# Tuning a nanobody against a MORN motif-containing protein

The target was a MORN motif-containing protein from an Acidobacteriota bacterium, possibly a single domain of it.

Target sequence: MAVLTEEMIINNQYTGDGEYTWVTGKKYEGPWVNGLQDGEGKETEPEGHVYEGGFVEGERIGSYKKTFVNGVICEAVINEVGAAPINCVYSNIPENLQHLFNADGTLK

Starting nanobody, numbered sequentially along the chain: DVQLQASGGGSVQAGGSLRLSCVASQNIDIRWQLGWYRQVPGSQRERVALIRNGNTDYAGSVEGRFTISRDNAKNSIYLQMNNLKPEDSAVYYCRALYEDSYWGQGTQVTVSS

Predicted complex (target, then binder):
């Protein structure tokens, strides 16, 4: 997978697969269209949380899996640009947090 | 965080013109992708125009009629809309993207036949 530069993304509006890391440490790996994340990708947040799912024109959208740095996993859906996630189901919940969740993984 | 304030919407007859403005609360430089999107109730937001470091891209339905621009000194993004058609009626949102995406609150454009 190509390691992209700011010039490739910003100036040349890169289209293809590639990885890029912003100055905060946020990293994206996956497809790009016209310099925007677009398709099924992996985004590592600066604190270490990992999002795996769909992107459309630089926005997270569609079904996704988010793995938090503490190991908790969230599977959810974003149905439109700017919307909050829905159908949130959590798993791999540490014992000290299990009281916050129903048996099916949804938040109480 | 960047706050965006959109304005300039209104009602106009078909064939008319409007200029939308969007002011950012912080400096937005050439690295930022700036854009205008629009949304009709019941539909998803659709891309209208983008600009990043002087490179522009337009939806086919607006090419030749709309022009996106920026004024870095005023932290502002503009959309000049000419030869407006009823199908251009929508809420228009500005967007600023570098690492994270920020959206304005929207401004209504209504074009009458």

Every structure and outcome here reflects how a prediction model saw the interface, and none was measured in a lab.

## CDR3 and the target's W22, K26 and E59

Round 1 tried Y98S in the nanobody's CDR3, and predicted affinity decreased. Y98 had rested against the target's W22, hydrogen-bonded to it through the backbone, and formed another hydrogen bond with target E6. The serine variant could not be placed reliably, perhaps because a small hydroxyl offers neither the ring's surface nor its reach.

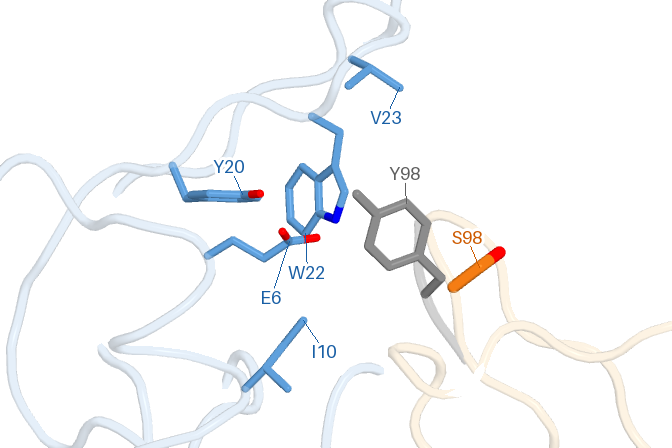
Y98S near target E6, I10, W22 and V23, with the old side chain in gray, the new one in orange and target residues in blue. Here and below, any dashes link polar atoms that lie close in one sampled model; the text follows the consensus of the predictions, so the two can differ.

In round 2, R95N came out behind in the prediction. This CDR3 arginine had lain along the target's E59, formed a salt bridge with it and hydrogen-bonded to the backbone of target E57. Asparagine may be too short to cover that glutamate, though the variant's docking was too uncertain to tell.

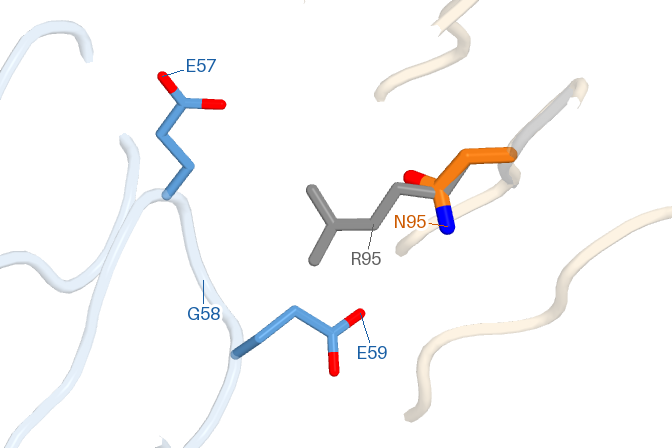
R95N overlaid on the earlier design's pose, beside target E57, G58 and E59.

D100E, in round 3, left predicted affinity about level. Both acids formed a salt bridge with the target's K26, whose flexible side chain could presumably accommodate either length. The starting design remained the baseline.

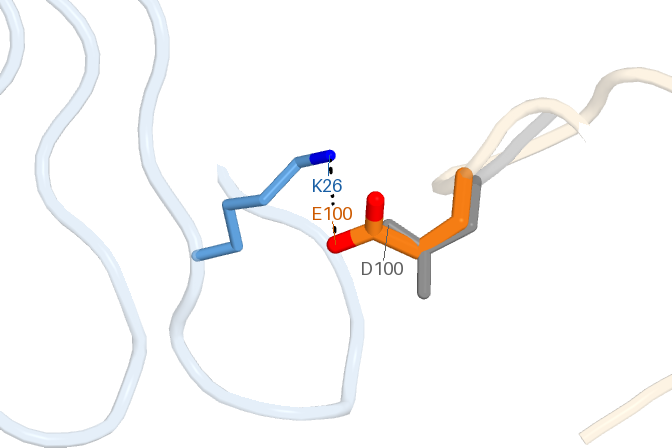
D100E beside target K26.

Round 4 brought E99W, and predicted affinity decreased sharply. The binder's E99 had nestled against target W22, T24 and K26, with a hydrogen bond to T24 and a backbone one to K26. No dependable binding mode emerged with tryptophan, which suggests the site lacks room for a large, rigid ring.

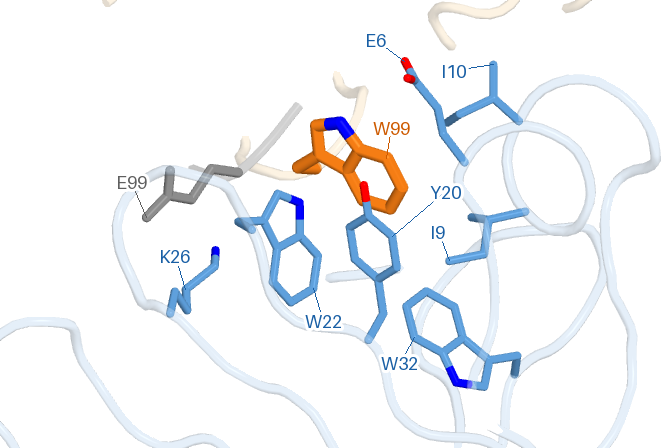
E99W with target residues including Y20, W22, K26 and W32.

E99A came out ahead in the prediction in round 5 and became the baseline. Alanine gave up the hydrogen bond to target T24 and the close contact with K26, but still touched W22 and T24 and kept the backbone bond to K26. A compact residue may sit more easily here, with the backbone doing much of the work.

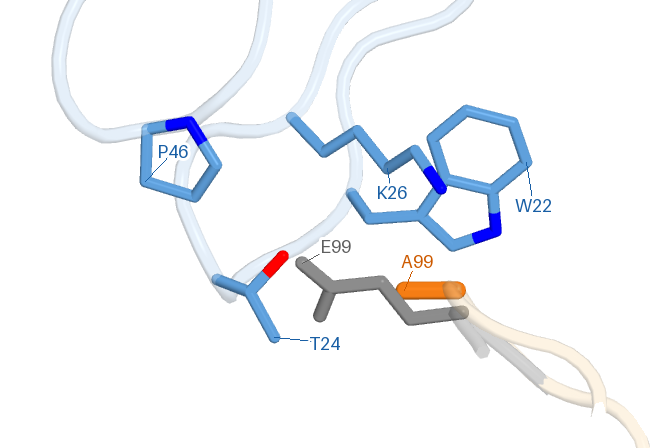
E99A among target W22, T24, K26 and P46.

Round 6 put R95N on the new baseline, where it came out far behind in the prediction. The arginine had held the same contacts with target E57 and E59, and the asparagine variant again had no clear placement. Alanine at binder position 99 did not compensate.

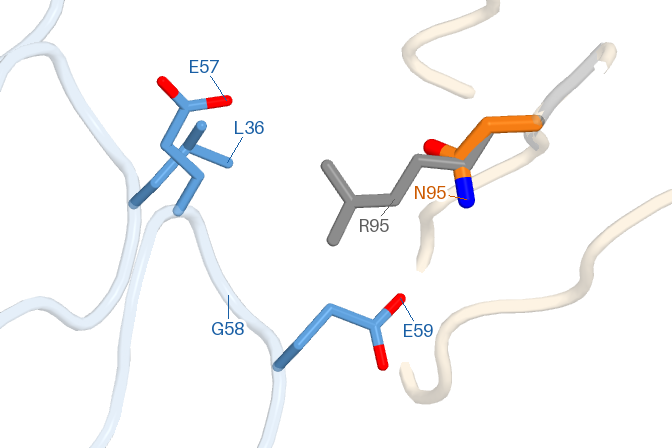
R95N overlaid on the earlier design's pose, near target L36, E57, G58 and E59.

## CDR2 at the target's helix

With N53E in round 7, predicted affinity decreased. This CDR2 position still leaned on the target's I10 but lost its hydrogen bond to target N11. Glutamate also brought negative charge toward an acidic target, which may have mattered as much as the missing bond.

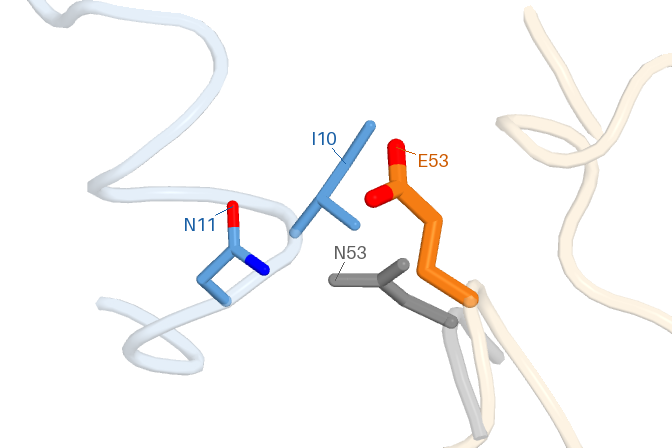
N53E next to target I10 and N11.

## CDR3 against W22 and V23

Round 8 tested Y98P, and predicted affinity decreased steeply. In this baseline, Y98 lay against target W22 and V23 and kept its backbone hydrogen bond to W22. Proline removes the aromatic ring and constrains the backbone, and either could explain why the complex became poorly defined.

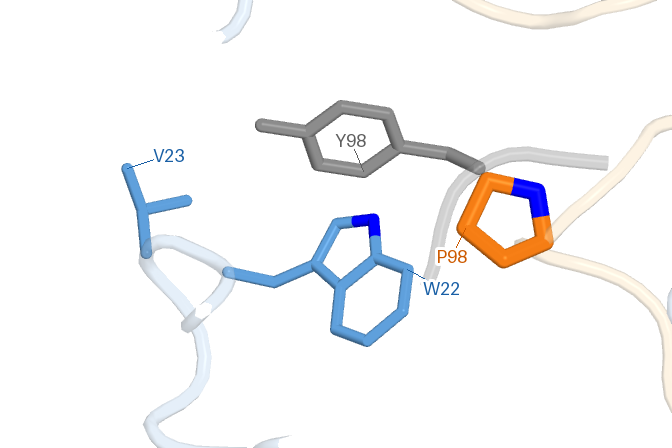
Y98P overlaid on the earlier design's pose, beside target W22 and V23.

Y98N likewise came out far behind in the prediction in round 9, with no trustworthy docking. Asparagine can form the same backbone bonds as tyrosine, but offers target W22 and V23 little nonpolar surface. Taken with serine and proline, this pointed to the ring as the likely requirement.

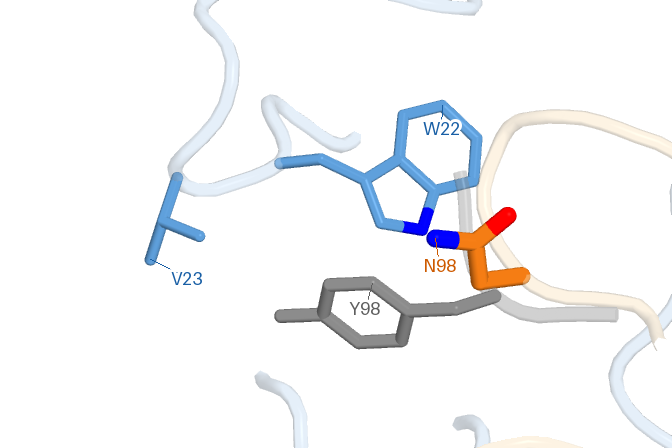
Y98N overlaid on the earlier design's pose, beside target W22 and V23.

## Around the helix and E59

In round 10, I30Y increased predicted affinity and was carried forward. I30, in CDR1, had made no consistent contact with the target. Tyrosine reached the target's helix, touching I10 and hydrogen-bonding to E6. A ring tipped with a hydroxyl plausibly suits a surface where a greasy residue sits near an acid.

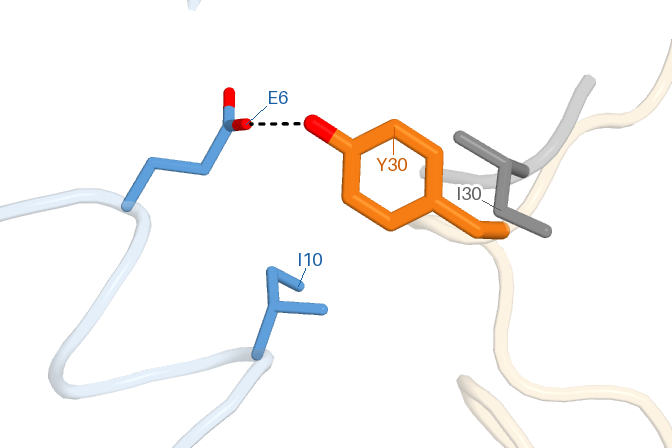
I30Y beside target E6 and I10.

S101H, the CDR3 mutation of round 11, came out behind in the prediction. Histidine kept serine's hydrogen bond to target E59 and also pressed against it. However, the binder's R95 lost its snug fit with E59, and framework residue W103 lost its hydrogen bond to it. The larger side chain seems to have crowded its neighbors.

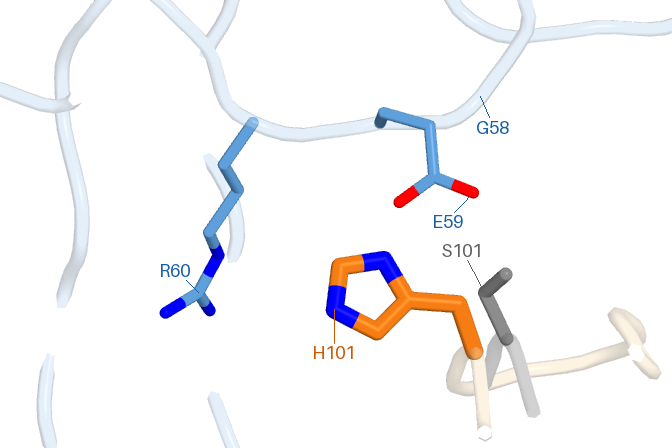
S101H near target G58, E59 and R60.

Predicted affinity held roughly steady with N53R in round 12, so the baseline stayed. Arginine only grazed target E6, I10 and N11, while the binder's R52 traded its bond to the target's G35 backbone for contact with Q13. Since arginine also lacked the N11 hydrogen bond, glutamate's charge looked the likelier problem in round 7.

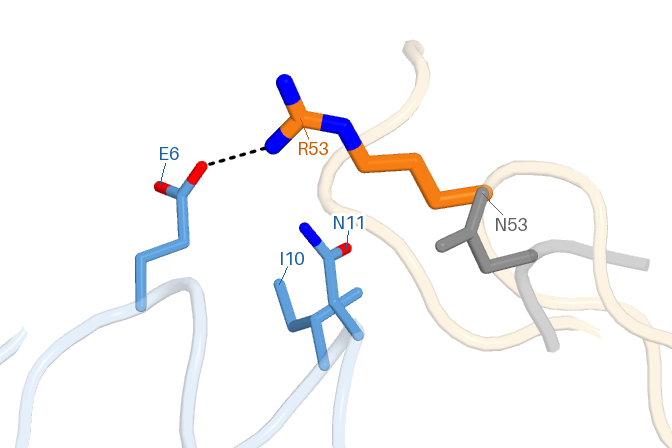
N53R near target E6, I10 and N11.

Round 13 introduced R95Y, which came out ahead in the prediction and became the baseline. The salt bridge to target E59 and the bond to the E57 backbone disappeared, but tyrosine lay against E59 and hydrogen-bonded to it. Positive charge was apparently dispensable if the side chain could still cover that glutamate.

Shifts elsewhere may have contributed. The binder's R31 gained a salt bridge to target E6, R52 met target L36 and L97 met target G58. Meanwhile, the binder's Q33 left L36 and W103 lost its hydrogen bond to E59.

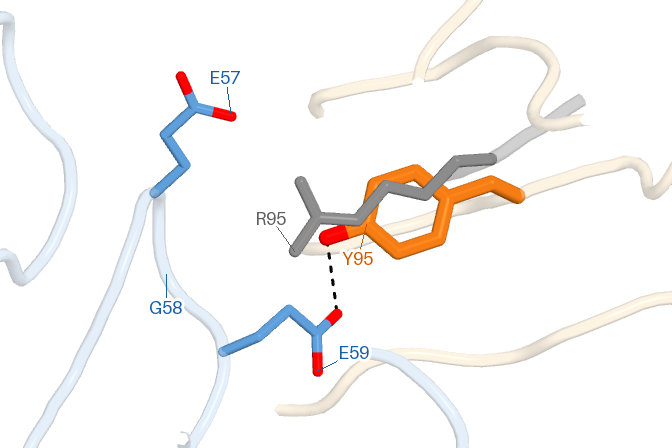
R95Y alongside target E57, G58 and E59.

## CDR2 and the loops at Q13 and G35

Round 14 tried N55L, and predicted affinity decreased markedly, leaving no convincing model of the complex. The binder's N55 had only brushed target Q13, so its contacts do not explain a drop this large. Asparagine may instead help shape the CDR2 turn.

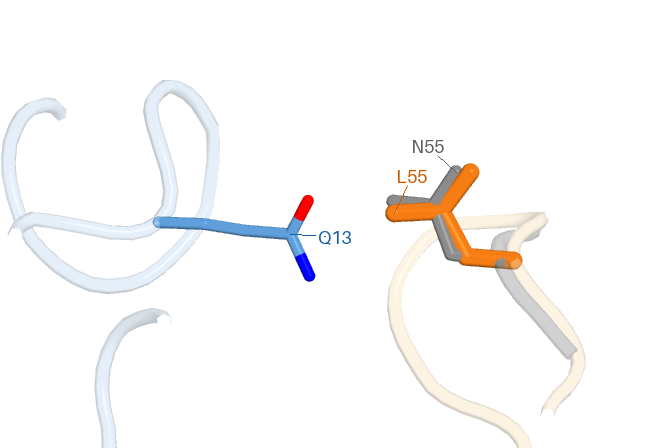
N55L overlaid on the earlier design's pose, near target Q13.

R52L came out far behind in the prediction in round 15. The binder's R52 had stretched across target I10 and L36 while hydrogen-bonding to the backbones of N34 and G35. Leucine's side chain cannot form those bonds, a likely reason the variant found no settled position.

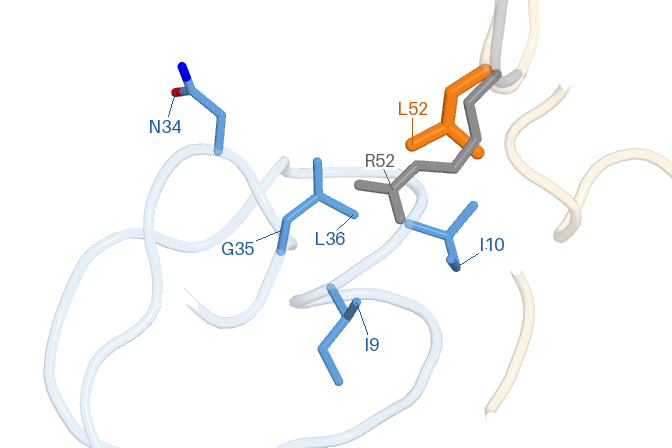
R52L overlaid on the earlier design's pose, near target I10, N34, G35 and L36.

## CDR3 from T24 to E59

Round 16 combined L97K/A99D, and predicted affinity increased, making the pair part of the baseline. Lysine kept leucine's contact with target G58 and added a hydrogen bond to its backbone. Aspartate retained alanine's contact with target W22 and backbone bond to K26, while also fitting against T24 and K26 and hydrogen-bonding to T24.

Elsewhere, the binder's Q39 gained a hydrogen bond to target E80, and D100 came near the like-charged target E45. The binder's R31 lost its salt bridge to E6, and R52 let go of target N34 and L36. Neither mutation was tested alone, so the gain belongs to the pair.

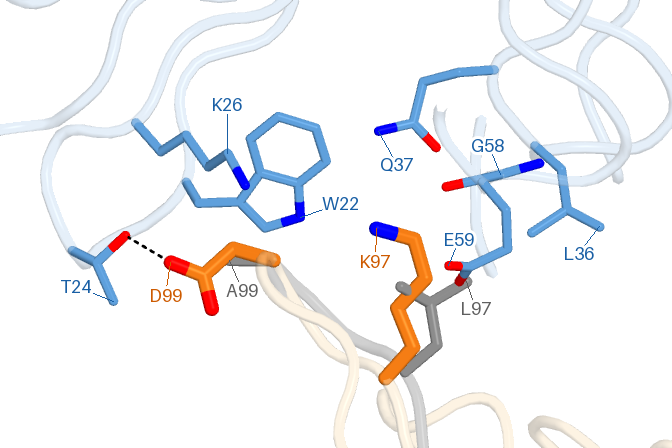
L97K/A99D with target residues including W22, T24, K26 and G58.

D99S made little difference to predicted affinity in round 17 and was not kept. Serine reproduced aspartate's contacts with target W22, T24 and K26, and the binder's Y98 also touched T24. Small size seems to matter more than negative charge at position 99.

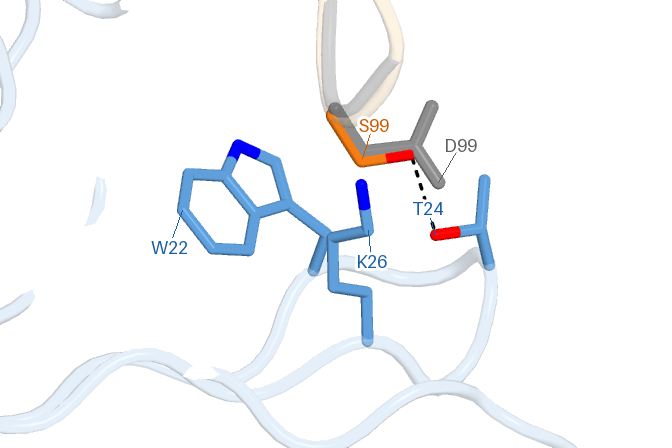
D99S among target W22, T24 and K26.

In round 18, D57N/Y95H came out about even in the prediction, leaving the baseline unchanged. Binder position 57, in CDR2, had no lasting target contact with either residue. Histidine, like tyrosine, lay against target E59 and hydrogen-bonded to it, while the binder's R47 settled against target E57. Either polar ring may serve, although the pairing could conceal offsetting effects.

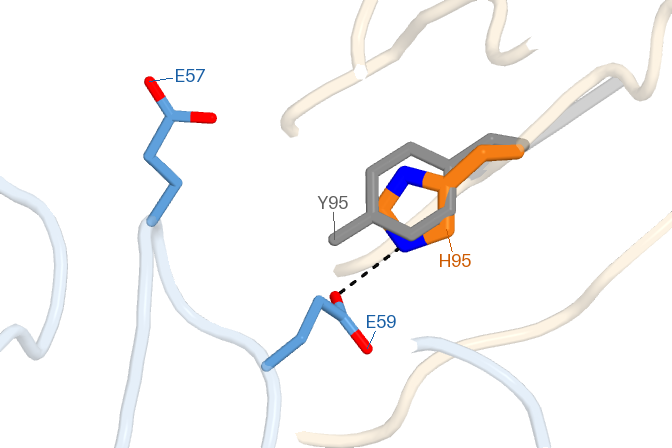
Y95H beside target E57 and E59.

## The whole interface

The best design came from round 16 and carried I30Y/R95Y/L97K/E99D relative to the start. It came out far ahead of the starting nanobody in the prediction, with a confidently modelled interface.

Final sequence: DVQLQASGGGSVQAGGSLRLSCVASQNIDYRWQLGWYRQVPGSQRERVALIRNGNTDYAGSVEGRFTISRDNAKNSIYLQMNNLKPEDSAVYYCYAKYDDSYWGQGTQVTVSS

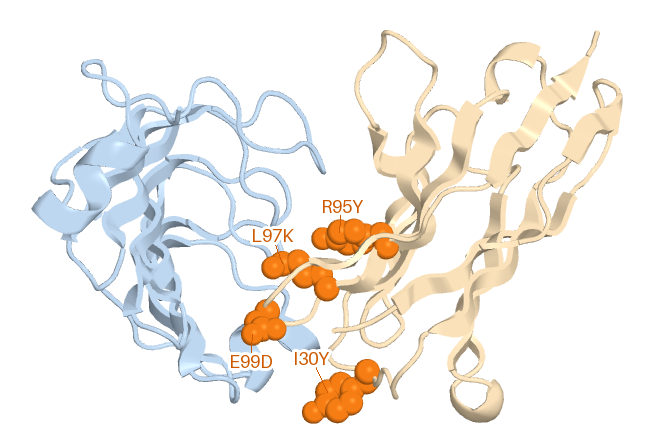
The final complex, with the target in pale blue, the binder in pale orange and side chains that differ from the start as orange spheres.

Around the target's W22, T24 and K26, the predictions favor tyrosine at binder position 98, a small residue at 99 (alanine, aspartate or serine) and either acid at 100. At target E59, they favor a side chain at 95 that both covers and hydrogen-bonds to it, with tyrosine ahead of arginine, and a small serine at 101. Lysine at 97 reached the target's G58 backbone, though its support comes only from a paired mutation.

Along the target's helix and neighboring loops, the predictions favor tyrosine at binder position 30, arginine at 52, asparagine or arginine at 53, and asparagine at 55. Framework contacts, including R47 with target E57 and Q39 with target E80, were part of the modelled interface but went untested.

The predictions argue against removing the ring at binder position 98, adding bulk at 99 or 101, shortening 95 to asparagine, placing an acid at 53, and putting leucine at 52 or 55.